Minibinder variants against dihydrofolate reductase

The target is dihydrofolate reductase from Salinivirgaceae.

Target sequence: MKQKAEIAMIVAADQADGIGEDNNLPWHISADLKRFKALTTGHTIVMGRKTWESLPKKPLPNRKNVVLTRNSNFNAAGATVIHDPEELQNIAKNHDKIFIIGGAEIYRIFYPKARYLYLTRIKDRFECDTYLDFYNPKHWQTTYESNTLTDEKTNMEYQFINLKKKP

Starting binder sequence: ESFFAAYFKNLGKQFEEADRLAKEIIEEKKEGKVPDGYSKEEIEEILDIFRDFEDLTDDEPFSDDDINILIKLAEEKK

The predicted pose of the binder on its target:
Amino acid sequence: MKQKAEIAMIVAADQADGIGEDNNLPWHISADLKRFKALTTGHTIVMGRKTWESLPKKPLPNRKNVVLTRNSNFNAAGATVIHDPEELQNIAKNHDKIFIIGGAEIYRIFYPKARYLYLTRIKDRFECDTYLDFYNPKHWQTTYESNTLTDEKTNMEYQFINLKKKP
Amino acid sequence: ESFFAAYFKNLGKQFEEADRLAKEIIEEKKEGKVPDGYSKEEIEEILDIFRDFEDLTDDEPFSDDDINILIKLAEEKK
């Protein structure tokens, strides 16, 4: 029998649910990168073309890298390229979680099916051009919530919040 | 794009510059020169970029001995 894979979203968002800002900032939060690695290692990660192109090393090691794109001619050495979200279950049958790592369109596609949400809440507001405008807090119950933390280099305040989809 | 995409892209650019600088410092030290064109803060920033890059990519571009050269140089600065 196929092993059922569960879809998780991992995302950083500011106080207004902003998730992206062209050409810059917000800042580096090294603890968020450590958390990203700890959650995703040994699992499948799913991203759009622009997120794939942003990686400083391709593929990210120790994770099955999947790129979802409408471009039927797209080539991504080291990644599995898919063109239909439904292909994902065939790819991740040996994993217990699939992590959606962005961008905004990829989050939107998988949000209805996501069972887990790993949110880094940035305790500030930025001039974002992209938002989690489909996110409805009533869909989710909090399963873990850290204290407010401070990044030593940037003094950015943040909080890790893990959520699970309500029945 | 998302904060992760911006972070990944910026880390890549920072790593390329940090890698270039580290190679110069390490080469000078192995040649018996005194690499004195860098502040403690600049060397510590290079090391922080390497830690973030390793955390993302699991790539260790320098040996432990080479990293220790950078650490010792930062400690020697006041």

All structures and outcomes here come from computational prediction, and none has been measured in an assay.

Variant 1. The change F4S is predicted to reduce affinity. Phe4, in the binder's first helix, rests against the target's Ile10, Val11 and Phe36. Serine leaves this hydrophobic patch, lying against target Thr51 and Gly102 and hydrogen bonding to Tyr107 and the Ile101 backbone. The binder's neighboring Phe3 also loses some packing. The new polar contacts apparently cannot make up for the lost ring, and the starting design remains the baseline.

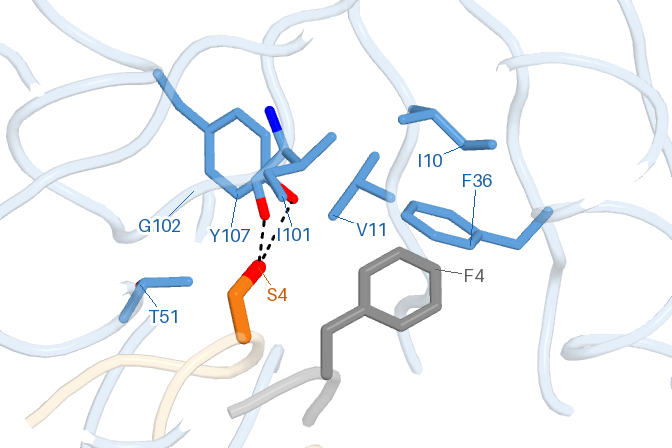
F4S, with the old side chain in gray, the new one in orange and target residues including Ile10, Val11, Phe36 and Tyr107 in blue. Each close-up shows one of several predicted models, with close polar atoms joined by dashes; the text follows the consensus of the predictions, so the two can differ.

Variant 2. Together, A5M, Y7W and F8N in the binder are predicted to weaken binding greatly. In the baseline, Ala5 grazes the target's Thr51 and Ser54, Tyr7 meets His28 and Leu33, and Phe8 fits against Phe36, Thr51, Ser54 and Leu55. The variant cannot be placed on the target with confidence. Crowding by two larger side chains and the loss of a hydrophobic ring are both possible causes.

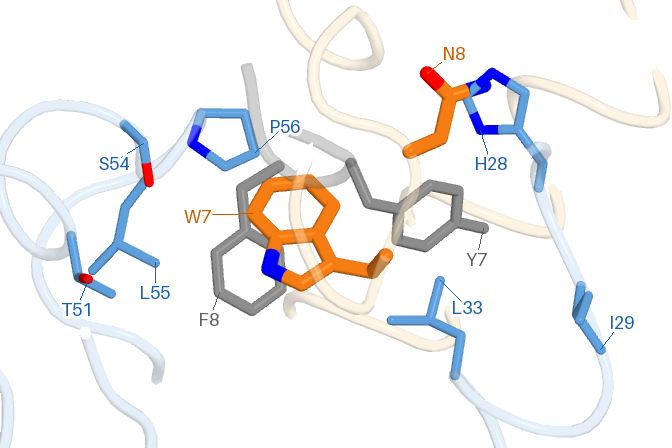
Y7W and F8N laid onto the earlier design's pose, with target His28, Leu33, Thr51, Ser54 and Leu55.

Variant 3. Should the binder carry Q14T, its affinity is expected to hold steady. Gln14, further along the first helix, only brushes the target's His28, and threonine makes no consistent contact. The position seems too peripheral to matter much, and the baseline keeps glutamine.

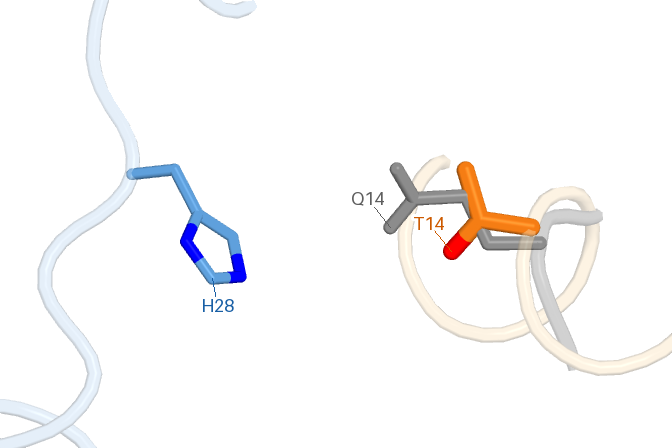
Q14T beside target His28.

Variant 4. Predicted affinity after F8L stands about level with the baseline. Of the four target residues that Phe8 reaches, leucine keeps only Ser54. The binder's Phe4 also slips away from target Ile10 and Val11, while its Phe3 picks up Asn24. The contacts do not explain why these losses cost so little. Phe8 stays.

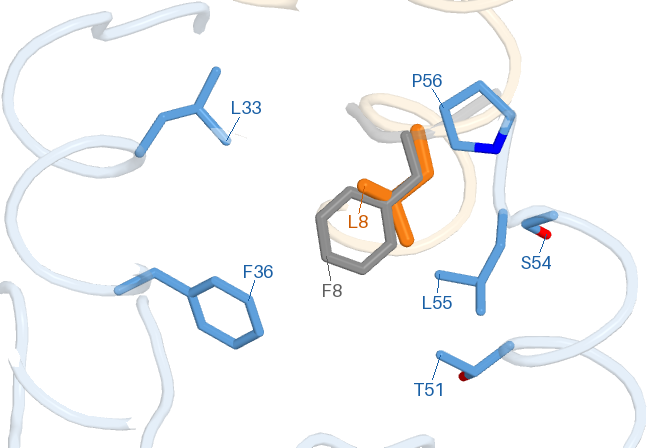
F8L with target Phe36, Thr51, Ser54 and Leu55.

Variant 5. D55E has essentially no effect on modelled binding. Asp55, in the binder's second helix, lies against the target's Leu33 and Lys34. The longer glutamate also reaches Lys37, while the binder's Phe8 loses touch with target Thr51. Neither acid forms a salt bridge with these lysines, which may be why exchanging them matters little. The change is not kept.

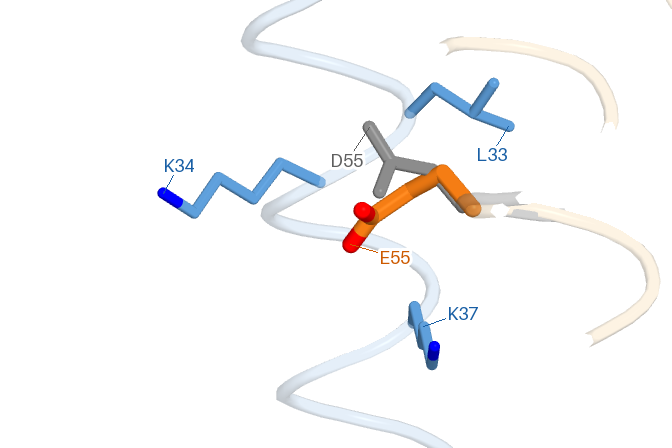
D55E with target Leu33, Lys34 and Lys37.

Variant 6. Following F53Y, the binder is predicted to bind about as tightly as the baseline. Either ring at this second-helix position sits against the target's Pro56, and the added hydroxyl finds no hydrogen-bond partner on the target. The shared ring presumably supplies the contact, and Phe53 stays.

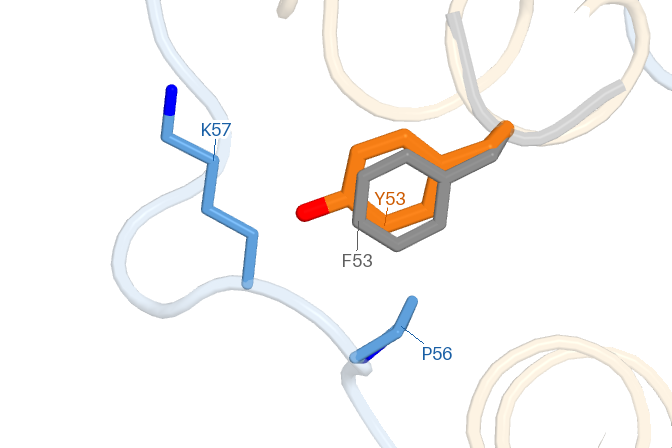
F53Y with target Pro56 and Lys57.

Variant 7. The prediction for L11W is a large loss of affinity. Leu11, in the first helix, makes only glancing contact with the target's Leu33, yet with tryptophan there the model finds no reliable binding arrangement. The bulky ring may not fit, or it may disturb the binder's own packing. Light contact with the target does not mean that a position is free to vary.

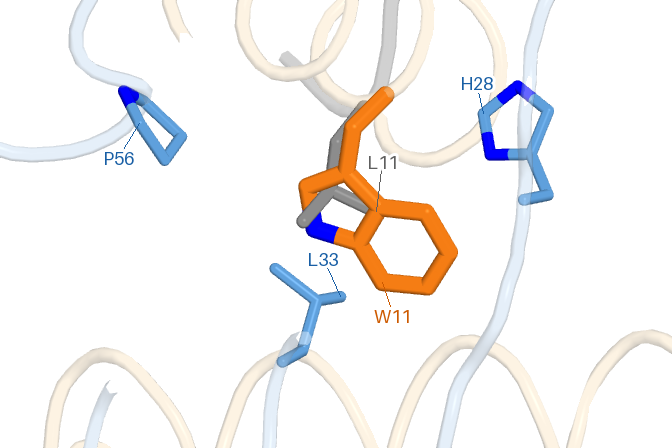
L11W with target His28, Leu33 and Pro56.

Variant 8. D55V in the binder strengthens predicted binding. Valine keeps the contacts with the target's Leu33 and Lys34, adds packing against Lys37 and hydrogen bonds to that lysine through its own backbone. The binder's Tyr7 gains target Ile29, and its Glu1 loses Lys50.

Glutamate also reached Lys37 without benefit, so reach alone is unlikely to be the reason. A nonpolar side chain probably suits the leucine and the hydrocarbon stems of the lysines better than an acid does. This variant becomes the baseline.

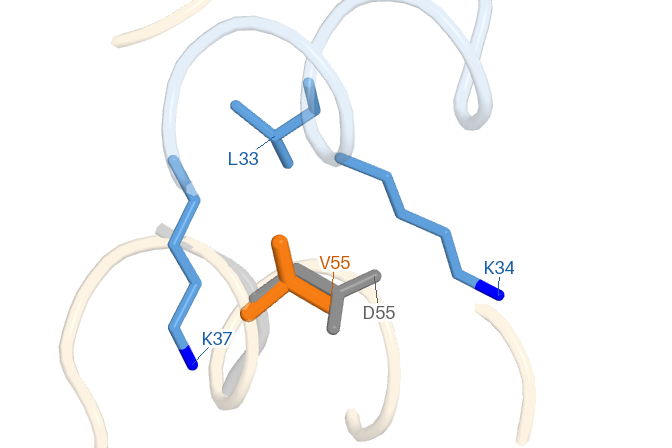
D55V with target Leu33, Lys34 and Lys37.

Variant 9. Should the binder carry E1H, F3L and L56F, its affinity is expected to fall. His1 hydrogen bonds to the target's Lys50. Leu3 retains the backbone hydrogen bond to target Ile19 but gives up the ring's contacts with Gly20, Pro26, Trp27 and Cys128. Phe56, in the second helix, trades target Leu33 for Leu55, and the backbone bond to Arg63 passes to the binder's Val55. The binder's Asp58 also loses its salt bridge to target Lys37. Both ends of the interface are disturbed, so no single change can be blamed.

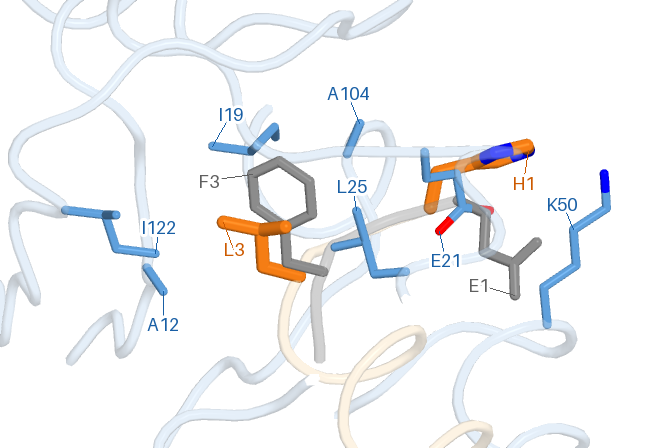
F3L and E1H with target residues including Ala12, Ile19, Glu21 and Lys50.

Variant 10. Computed affinity after F3N is roughly that of the baseline. Asparagine covers less of the target than Phe3, but it keeps the main-chain bond to Ile19, still touches Ala12, Ile19 and Trp27, and adds side-chain hydrogen bonds to the backbones of Ala12 and Ile19. These may offset the lost packing and a few contacts dropped elsewhere. The ring appears replaceable, though the baseline retains it.

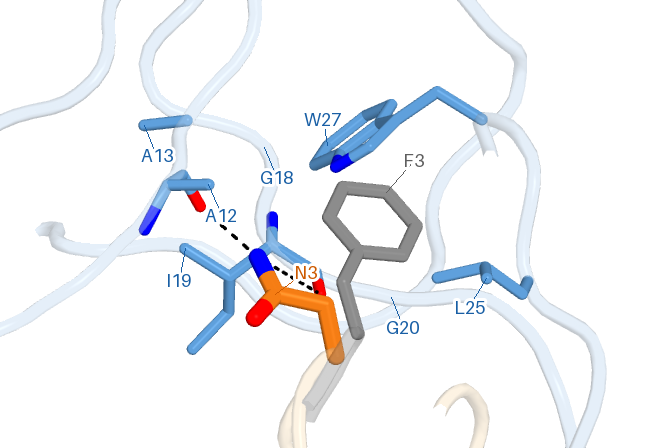
F3N with target Ala12, Ile19, Gly20 and Trp27.

Variant 11. The combination of A6L, V55D and D58G is predicted to be unfavorable for binding. Leu6 adds the target's Glu21 to the Leu25 contact that alanine already makes. Asp55 loses valine's packing and backbone bond with target Lys37. Gly58, in the loop after the second helix, gives up the salt bridge to that lysine and a hydrogen bond to Asn62. Undoing the helpful D55V is a likely contributor, although this variant does not separate the three changes.

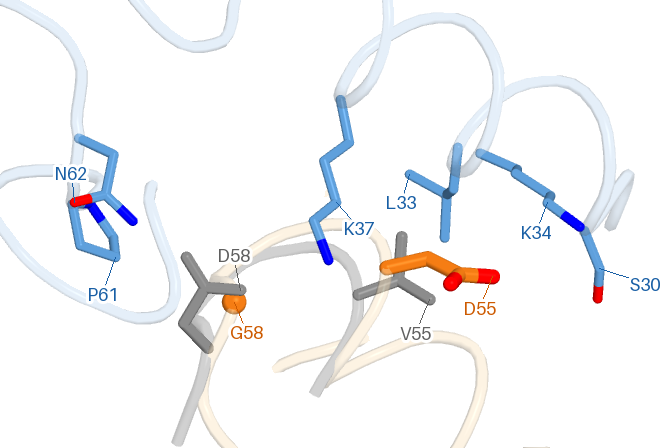
V55D and D58G with target Leu33, Lys34, Lys37, Pro61 and Asn62.

Variant 12. Following E1Q, A6L and L11T, the binder is predicted to bind far less tightly. It shifts on the target, leaving Gln1 and Leu6 without stable contacts, while Thr11 meets target Pro56. The binder's Gly12 gains a backbone bond to target Ser54, but Phe3 loses its bond to Ile19, and Phe4 leaves Ile10 and Val11. Displacement of the start of the first helix probably accounts for the loss, though which change drives it is unclear.

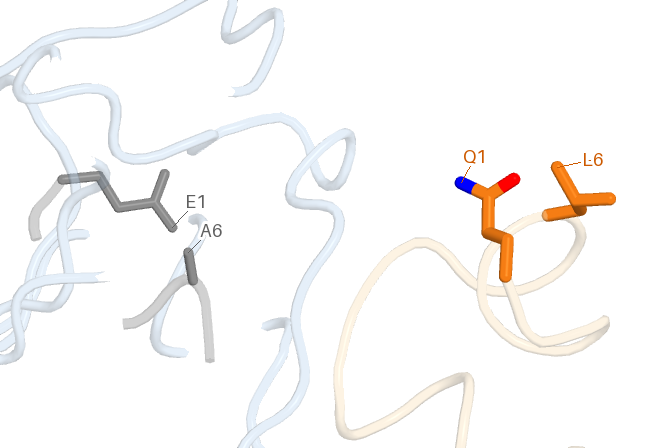
A6L and E1Q, with the old binder laid onto the new pose and no target residue near enough to be drawn.

Variant 13. Taken together, K9Y, D52K and D58L are predicted to be strongly affinity-reducing. Tyr9 preserves the backbone bond to the target's Ser54 and adds packing there. Lys52, in the second helix, keeps aspartate's hydrogen bond to target His28 but loses the one to Ser30, and it brings a positive charge close to Lys153. Leu58 touches target Lys37, Pro61 and Asn62 without the former salt bridge or hydrogen bond. Charge repulsion is a plausible cause, but it is not tested alone.

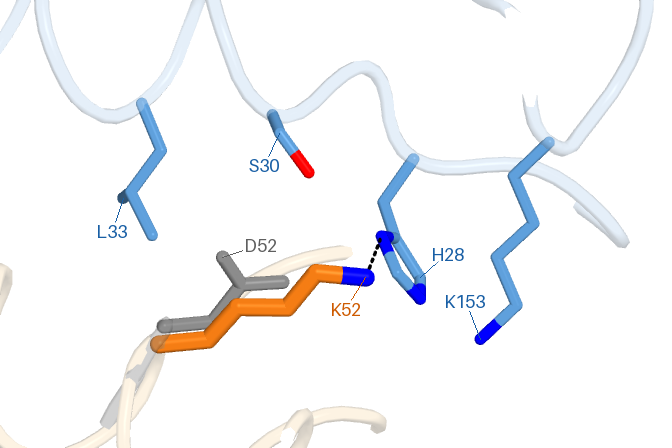
D52K with target His28, Ser30, Leu33 and Lys153.

Variant 14. E1M, F4Y and E44F in the binder together strengthen predicted binding. Where Glu1 only skims the target, Met1 forms a backbone-to-backbone hydrogen bond with Asp22 and lies against Asn23. Tyr4 keeps phenylalanine's contacts with target Ile10, Val11 and Phe36, adds Ala12 and Asp32, and hydrogen bonds to Asp32. Position 44, in the second helix, has no lasting target contact before or after.

Tyrosine offers an appealing explanation, since it adds a polar bond while keeping the ring that serine lacked. Its effect is not isolated, however, and all three changes pass into the new baseline.

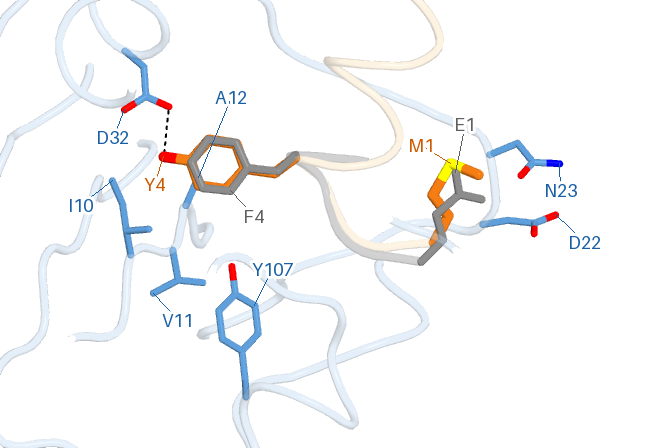
F4Y and E1M with target Ile10, Val11, Ala12, Asp22, Asn23 and Asp32.

Variant 15. Should the binder carry F3L, K9N and L11R, its predicted affinity falls sharply. Leu3 keeps the backbone bond to the target's Ile19 but loses Gly20, Pro26 and Cys128. Asn9 exchanges the bond to target Ser54 for one to the Asn23 backbone, and Arg11 hydrogen bonds to His28. The binder's Met1 loses its bond to target Asp22. These rearrangements suggest that the first helix sits differently. Every replacement of Leu11 so far accompanies a large loss, which makes L11R a suspect.

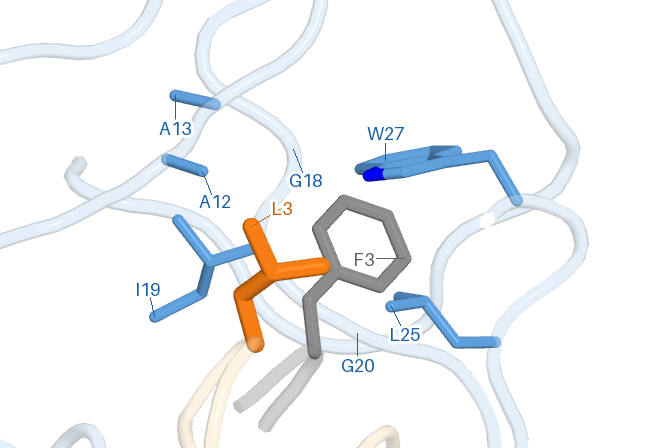
F3L with target Ala12, Ile19, Gly20, Leu25 and Trp27.

Variant 16. Modelled affinity after M1Y, Y7S and D48E stands below the baseline. Tyr1 bonds to the backbone of the target's Glu21 instead of Asp22 and rests against Lys50. Tyr7 spans target Leu25, Trp27, His28 and Leu33 and hydrogen bonds to the Ile29 backbone, whereas serine manages only His28 and a bond to the Trp27 backbone. Glu48 loses aspartate's salt bridge to target Lys153. The missing ring and the missing charge pair could both contribute.

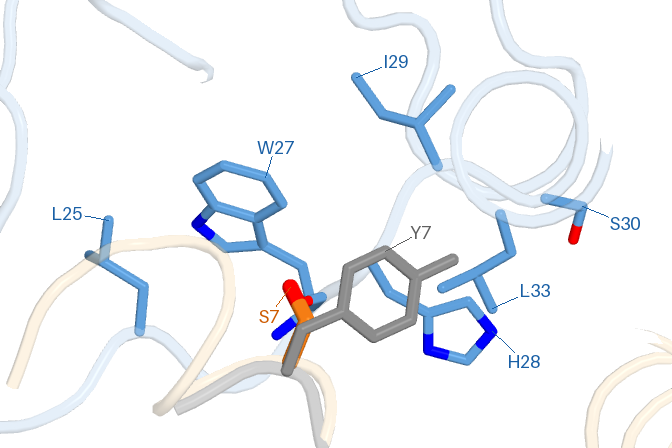
Y7S with target Leu25, Trp27, His28, Ile29 and Leu33.

Variant 17. The set Y7L, G12S and E45W is unfavorable for predicted binding. Leu7 retains just a faint contact with the target's Leu33. Ser12 gains a hydrogen bond to the backbone of target Ser54 and packs against Pro56. Trp45 loses glutamate's salt bridge to target Lys153 and finds no replacement. As in the previous variant, Tyr7 and an acid paired with Lys153 go together, so their contributions remain entangled.

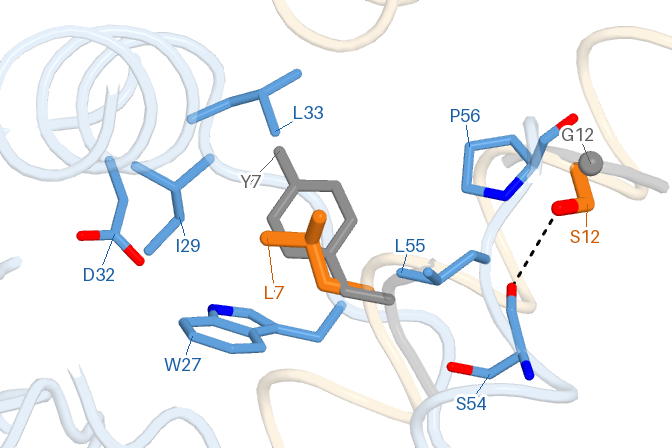
Y7L and G12S with target Trp27, Ile29, Leu33, Ser54 and Pro56.

Variant 18. Following D58G, the binder is expected to bind about as tightly as the baseline. Glycine loses the salt bridge to the target's Lys37 and the hydrogen bond to Asn62, and hardly reaches Pro61. The binder's Leu56 also loses target Phe36 and Arg63. These contacts seem to add little net benefit, which suggests that the losses in variants 11 and 13 arise mainly from their other changes. Asp58 stays.

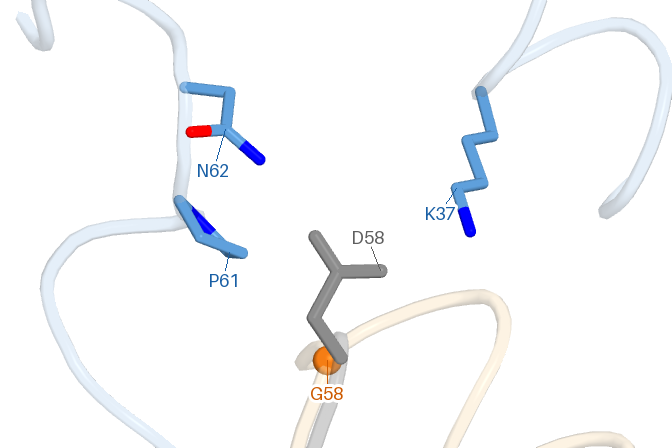
D58G with target Lys37, Pro61 and Asn62.

The best design overall is variant 14, which carries E1M, F4Y, E44F and D55V. It is predicted to bind far better than the starting design, and its interface is modelled with confidence.

Final binder sequence: MSFYAAYFKNLGKQFEEADRLAKEIIEEKKEGKVPDGYSKEEIFEILDIFRDFEVLTDDEPFSDDDINILIKLAEEKK

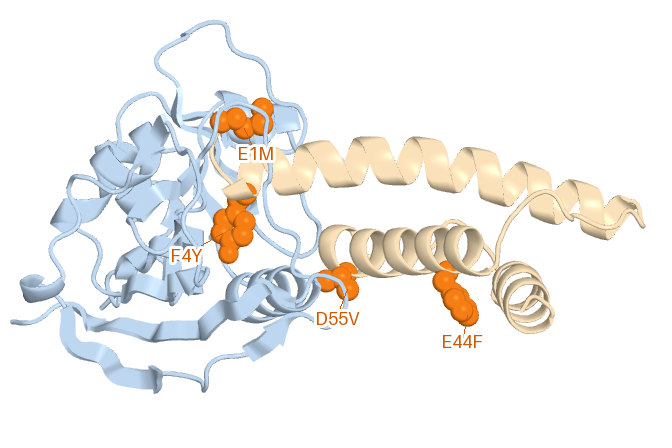
The whole final complex, with the target in pale blue, the binder in pale orange and side chains that differ from the start as orange spheres.

The predictions favor a first helix that presents aromatic rings to the target. Binder position 4 needs a large side chain against target Ile10, Val11 and Phe36, and the best design uses tyrosine, which also bonds to Asp32. Tyr7 is worth keeping against target Leu25, Trp27, His28 and Leu33, although it is only ever replaced alongside other changes. Position 3 accepts phenylalanine or asparagine, both with a backbone bond to target Ile19, and position 8 accepts phenylalanine or leucine. Leucine is the safest choice at position 11.

On the second helix, the predictions favor valine over an acid at position 55, facing target Leu33, Lys34 and Lys37. Either phenylalanine or tyrosine at 53 serves against target Pro56, with Leu56 packing nearby. Variants that change several positions give weaker support for keeping the binder's Glu45 and Asp48 opposite target Lys153, and its Asp52 by His28 and Ser30. Positions 14 and 58 tolerate threonine and glycine, respectively.

The clearest changes to avoid are serine at 4 and tryptophan at 11. Smaller side chains at 7, a positive charge at 52 and removal of the acids facing target Lys153 also appear only in variants with lower predicted affinity.